The surface covered by the binder was a largely nonpolar patch of helices, strand and loops, with a few histidines and charged side chains among them. It belonged to the universal stress protein UspA from Pelomonas sp. Root1217, and the binder was a nanobody. All complex structures were predicted, and effects on binding were computed from their interfaces rather than measured.

Target sequence: MYQRILVPTDGSTTSEKGLTEAIAIAKLSGGRIRLVHVLDALSVAIGGDGFGSYSTEFLPSLRDAGQEILTKARQRVEATGVEVDDALREMLSGRVSDQVLQEAAAWEAELIVIGTHGRRGVRRMLLGSDAEQVLRQASVPILLVRGE

Starting nanobody: QVQLVESGGGLVQAGGSLRLSCAVSGRTFDIYSAGWFRQAPGKEREFVATIIYIYKQPLYADSVKGRFTISRDTAKNMVFLQMNSLKIEDTALYYCAVALGRPPIGVFSEKSYDYWGQGTQVTVSS

In the starting model, binder Tyr55 in CDR2 hydrogen-bonded to target His37 and lay against His37, Leu39, Leu62, Ala65 and Ile69. In CDR3, binder Arg102 formed salt bridges with target Asp40 and Asp130. Binder Leu59 and Phe108 both met target Val44, binder Phe29 rested on target His117, and framework Lys65 paired with target Glu57. Each mutant was made from, and compared with, the baseline, meaning the best design up to that point.

The first mutant, Y55W in CDR2 with R102G and F108Y in CDR3, was disfavored by the calculation. It could not be placed reliably on the target, so its new contacts were unknown. Tryptophan lacks the tyrosine hydroxyl and glycine cannot form the arginine's salt bridges, but neither loss was tested separately.

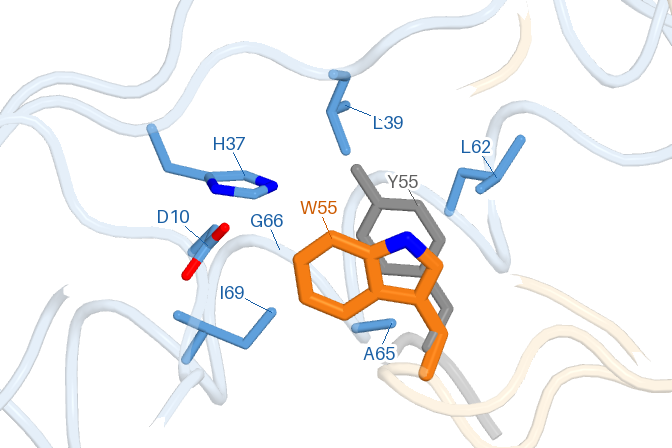
Y55W, laid onto the earlier design's pose near target His37, Leu39 and Leu62, with the old side chain gray, the new one orange and target residues blue. In every panel, a dashed line is a polar contact in that particular model; the text counts only contacts that most of the models share.

Combining I54F in CDR2 with P103Q and I105F in CDR3 was also disfavored. Binder Ile54 had only grazed target Asp10 and Ile69, Pro103 had brushed target Ser43, and Ile105 had no consistent partner. No dependable pose emerged, and those sparse contacts did not explain why.

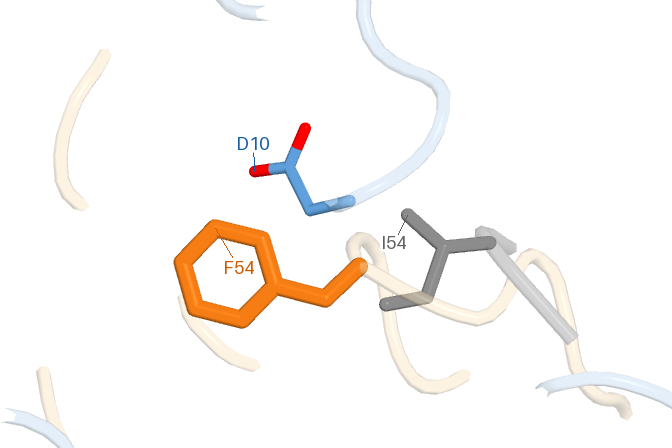
I54F beside target Asp10.

The calculation disfavored the single replacement Y55I. The mutant had no reliable docking position. Isoleucine is hydrophobic but has neither the ring nor the hydroxyl of tyrosine, which suggested that nonpolar character alone was insufficient beside target His37.

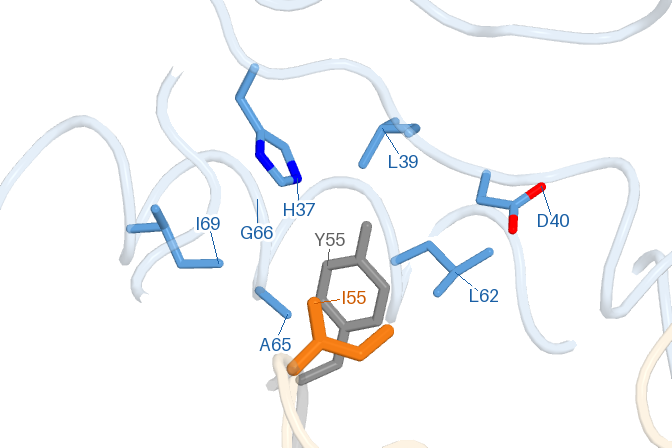
Y55I among target His37, Leu39, Leu62, Ala65 and Ile69.

A mutant carrying Q57L in CDR2 with L100V and P104T in CDR3 was favored. Binder Gln57 had lightly touched target Phe58, Ser61 and Leu62, and leucine kept only the first two touches. Positions 100 and 104 had no stable contact before or after. Elsewhere, the backbone of binder Pro103 gained a hydrogen bond to target Ser43, and binder Val107 settled against target Val44. The benefit may therefore have come indirectly, through the shape of CDR3. All three replacements entered the baseline.

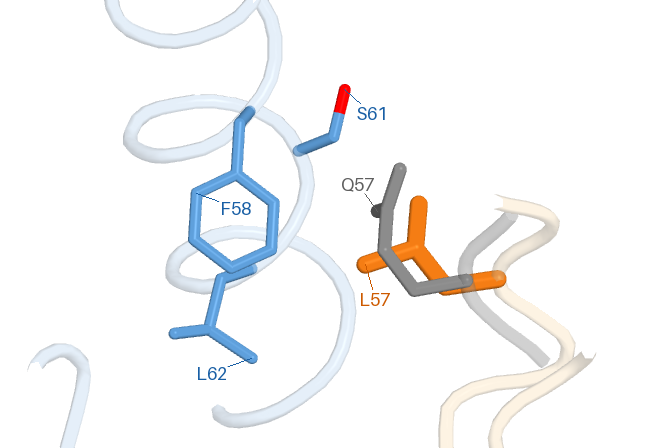
Q57L near target Phe58, Ser61 and Leu62.

Y55F, together with I105V and G106N in CDR3, was strongly disfavored. No trustworthy pose was obtained. Phenylalanine removed the hydroxyl available to target His37, while asparagine may have constrained the loop where binder Gly106 had made a backbone-to-backbone hydrogen bond with target Ser43. Binder Ile105 had merely skimmed target Ile46. The three effects could not be separated.

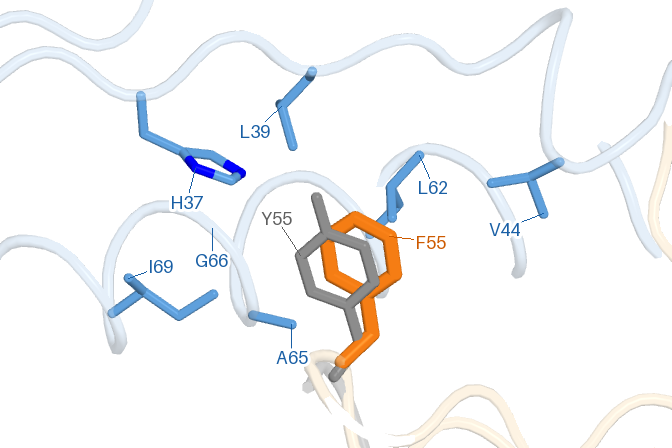
Y55F, laid onto the earlier design's pose, with target His37, Leu39, Leu62 and Ile69.

The CDR3 replacement F108W was about neutral in the calculation. In this baseline, binder Phe108 lay on target Ala45 and Phe51, whereas the larger tryptophan spread across Val44, Ala45, Ile46 and Gly47. The pose shifted, bringing binder Leu57 onto target Leu62 but costing the packing of binder Asp30 on target His117 and the bond from binder Pro103 to target Ser43. Gains and losses apparently cancelled, and Phe108 stayed.

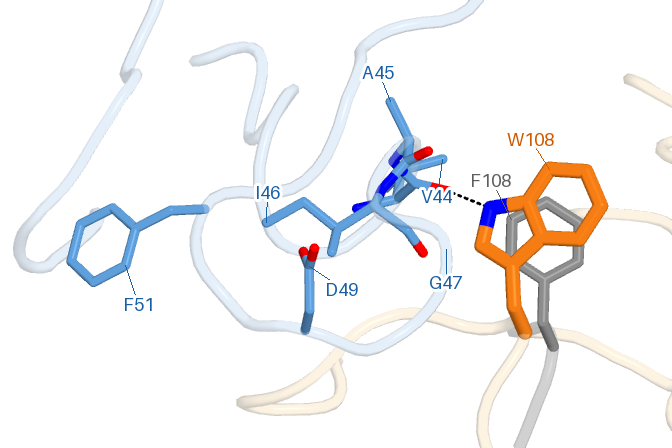
F108W with target Val44, Ala45, Ile46, Gly47 and Phe51.

Y55I, now made on the updated baseline, was strongly disfavored. The tyrosine's hydrogen bond and packing again gave way to a complex that could not be modelled with confidence. The replacements adopted in between had evidently not reduced the reliance on Tyr55.

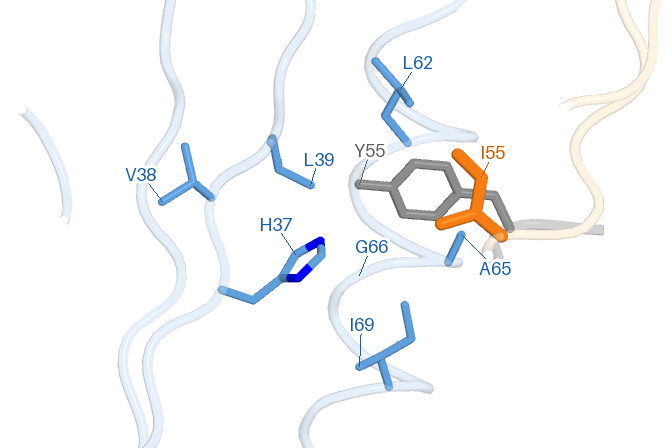
Y55I surrounded by target His37, Val38, Leu39, Leu62 and Ala65.

With I52Y in CDR2, the calculation showed essentially no change. Binder Ile52 had contacted target Val44, and the longer tyrosine reached target Phe58 instead. Binder Leu57 gained packing on target Ser61 and Leu62, while binder Val107 left target Val44. This looked like an even trade, and it was not carried forward.

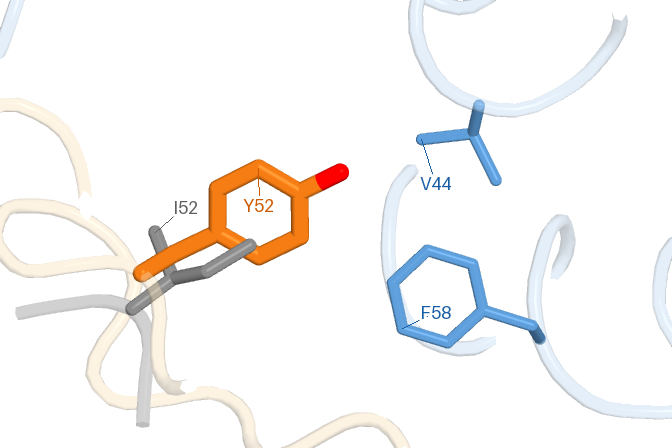
I52Y with target Val44 and Phe58.

The combination of Y55E, L57A and G106K was disfavored. Binder Glu55 still hydrogen-bonded to target His37 and lay against Leu39, Leu62 and Ala65, but lacked the tyrosine's packing on His37 and Ile69. Binder Ala57 and Lys106 made only glancing contacts. In the shifted pose, target Ser43 lost its bonds to the binder backbone at 103 and 106 and gained one from binder Tyr32. Keeping a hydrogen bond at position 55 was not enough in this combination.

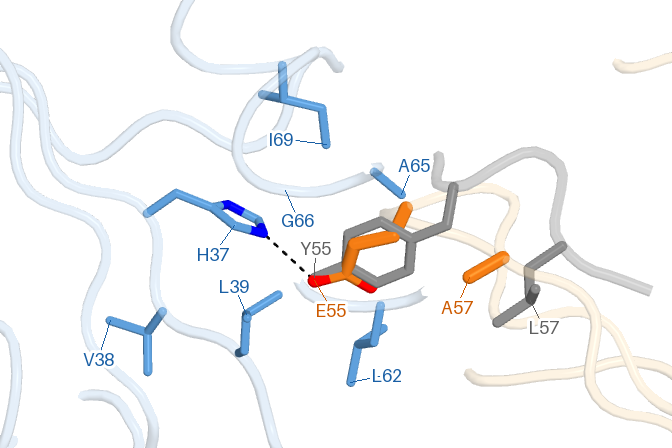
Y55E and L57A near target His37, Leu39, Leu62 and Ala65.

On its own, Y55R was strongly disfavored by the calculation. No credible pose remained. Arginine can donate hydrogen bonds, but its flexible, charged side chain probably suited the nonpolar surroundings of target Leu39, Leu62 and Ile69 much less than the tyrosine ring had.

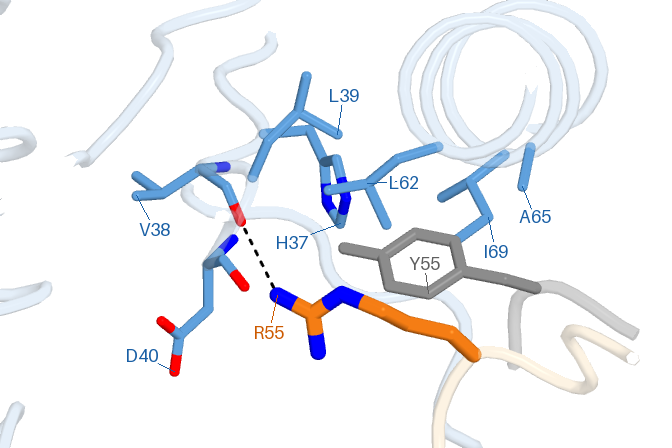
Y55R with target His37, Leu39, Asp40, Leu62 and Ile69.

The calculation disfavored K56L in CDR2 combined with G106F and F108Y. Leucine removed a positive charge close to target Lys72, and binder Phe106 rested on target Ile46. Binder Tyr108 covered target Gly47, Gly48 and Phe51 and hydrogen-bonded to the Gly48 backbone. However, the pose moved, and target Ser43 again exchanged its bonds to the CDR3 backbone for one to binder Tyr32. That rearrangement may have outweighed the attractive new side-chain contacts.

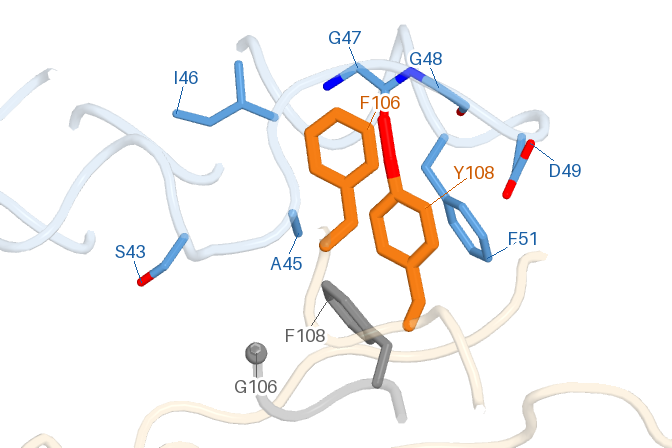
F108Y and G106F with target Ser43, Ile46, Gly47, Gly48 and Phe51.

D30G in CDR1 was favored. Binder Asp30 had hydrogen-bonded to and leaned on target His117, whereas glycine made no lasting contact. The pose shifted so that binder Tyr32 bonded to and packed against target Ser43, and binder Tyr55 reached target Gly66. Binder Pro103 lost its bond to target Ser43, and Val107 its contact with target Val44. Removing the side chain perhaps let the nanobody seat better overall. Gly30 joined the baseline.

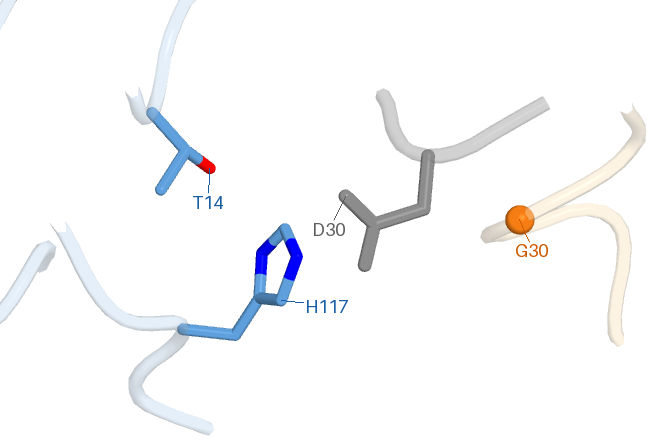
D30G near target Thr14 and His117.

The CDR2 replacement L59Q was disfavored. Glutamine lay on target Phe58 as leucine had, and binder Leu57 also reached that ring, but binder Phe108 lost its contact with target Val44. A polar amide was probably a poorer partner than leucine for this hydrophobic patch.

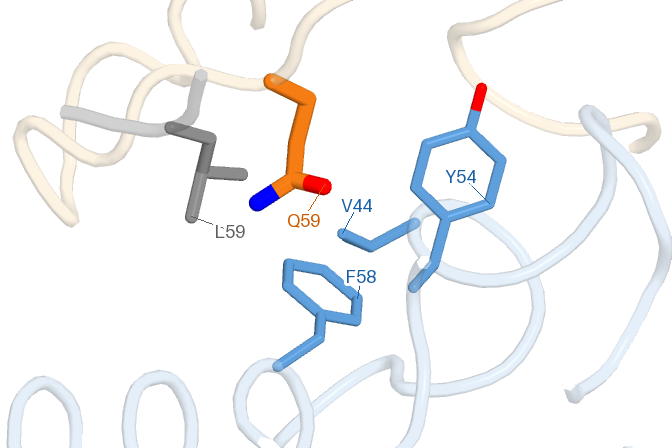
L59Q with target Val44, Tyr54 and Phe58.

A mutant with F29H in CDR1 and T104V and I105D in CDR3 was disfavored by the calculation. Binder Phe29 had packed against target His117, which histidine only grazed. Val104 lost a faint contact with target Leu42, and Asp105 lost the isoleucine's packing on target Gly48. Binder Val107 regained target Val44, but the bond from binder Tyr32 to target Ser43 disappeared. Thinner packing in both loops was a plausible cause.

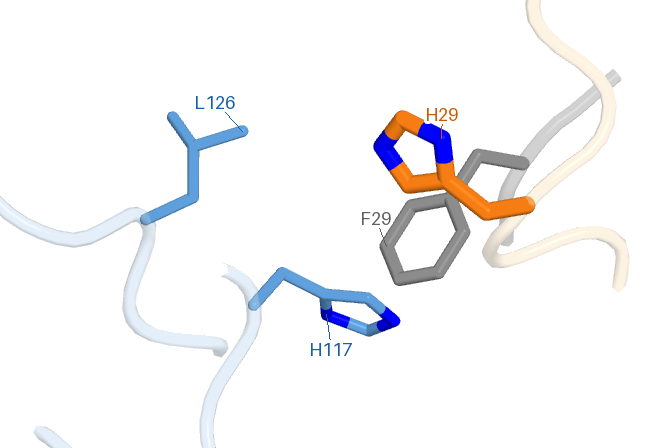
F29H beside target His117 and Leu126.

The calculation favored A99V, at the base of CDR3. Neither alanine nor valine made steady contact with the target. Binder Arg102 gained a hydrogen bond to the backbone of target Gly94 while losing its packing on target Val96 and its salt bridge with target Asp130. Valine may have supported the loop from within, although the contacts did not account for the gain. It was kept in the baseline.

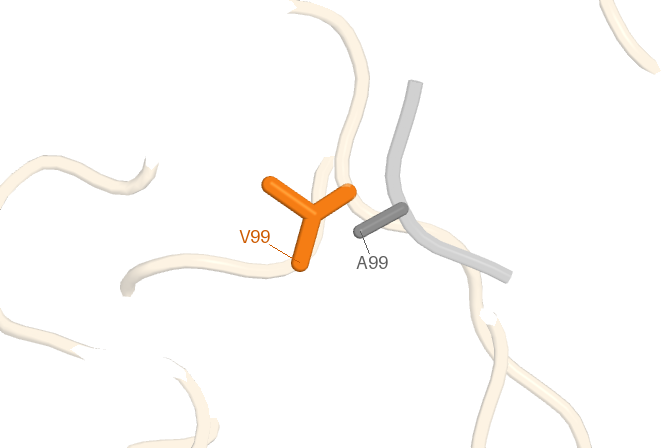
A99V, with no target residue close enough to be drawn.

Together, I105G, V107Y and E110P in CDR3 were favored. In this baseline binder Val107 made a backbone-to-backbone hydrogen bond with target Ser43; tyrosine kept it and added packing on Ser43 and Val44. Binder Gly105 brushed target Ile46, where isoleucine no longer had a partner, and position 110 remained without stable contact. Binder Arg102 recovered target Val96 and Asp130 but stopped packing on Asp40, binder Phe108 gained target Gly47, and binder Tyr32 left target Ser43. The added ring and altered loop flexibility could both have contributed, and all three replacements were retained.

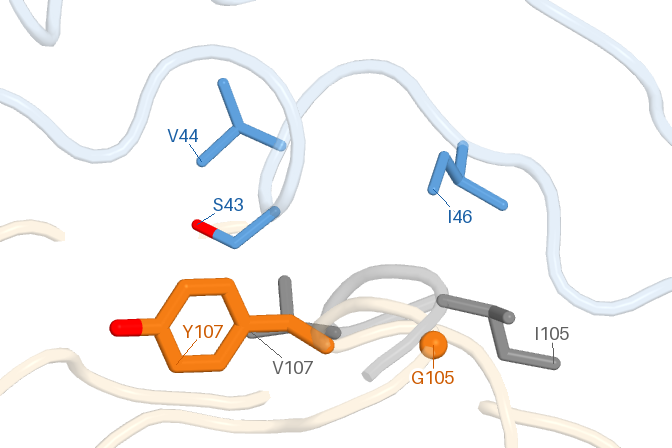
V107Y and I105G with target Ser43, Val44 and Ile46.

That mutant was the best design overall, and the calculation strongly favored it over the start. It carried D30G, Q57L, A99V, L100V, P104T, I105G, V107Y and E110P, and its interface was predicted with confidence.

Final nanobody: QVQLVESGGGLVQAGGSLRLSCAVSGRTFGIYSAGWFRQAPGKEREFVATIIYIYKLPLYADSVKGRFTISRDTAKNMVFLQMNSLKIEDTALYYCAVVVGRPTGGYFSPKSYDYWGQGTQVTVSS

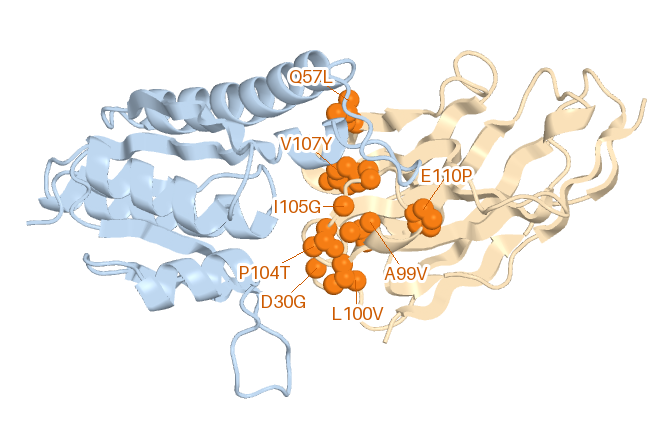
The whole final complex, with the target pale blue, the binder pale orange and side chains that differ from the start as orange spheres.

Against this target, the predictions most clearly favored tyrosine at binder position 55, apparently because it combined a hydrogen bond to target His37 with a ring lying among nonpolar residues. Every mutant that replaced it was disfavored, although only isoleucine and arginine were tested alone. Around it, the favored design placed hydrophobic binder residues on complementary surfaces: Leu57 on target Ser61 and Leu62, Leu59 and Phe108 on target Val44 and Phe58, and Phe29 on target His117 and Leu126. Binder Tyr107 supplied both packing and a backbone bond at target Ser43. Positive side chains at binder 65 and 102 paired with target Glu57 and Asp130, respectively, though their individual contributions were not isolated.

The predictions also favored glycine at binder 30 and valine at 99, neither of which held a steady target contact. They argued against replacing Tyr55 or putting polar glutamine at 59 and, less certainly because other replacements came along, against adding a side chain at Gly106. Larger aromatics at 52 and 108 brought no predicted benefit. Two like-charge pairs remained untested: binder Arg27 near target Arg119, and binder Asp62 near target Glu57.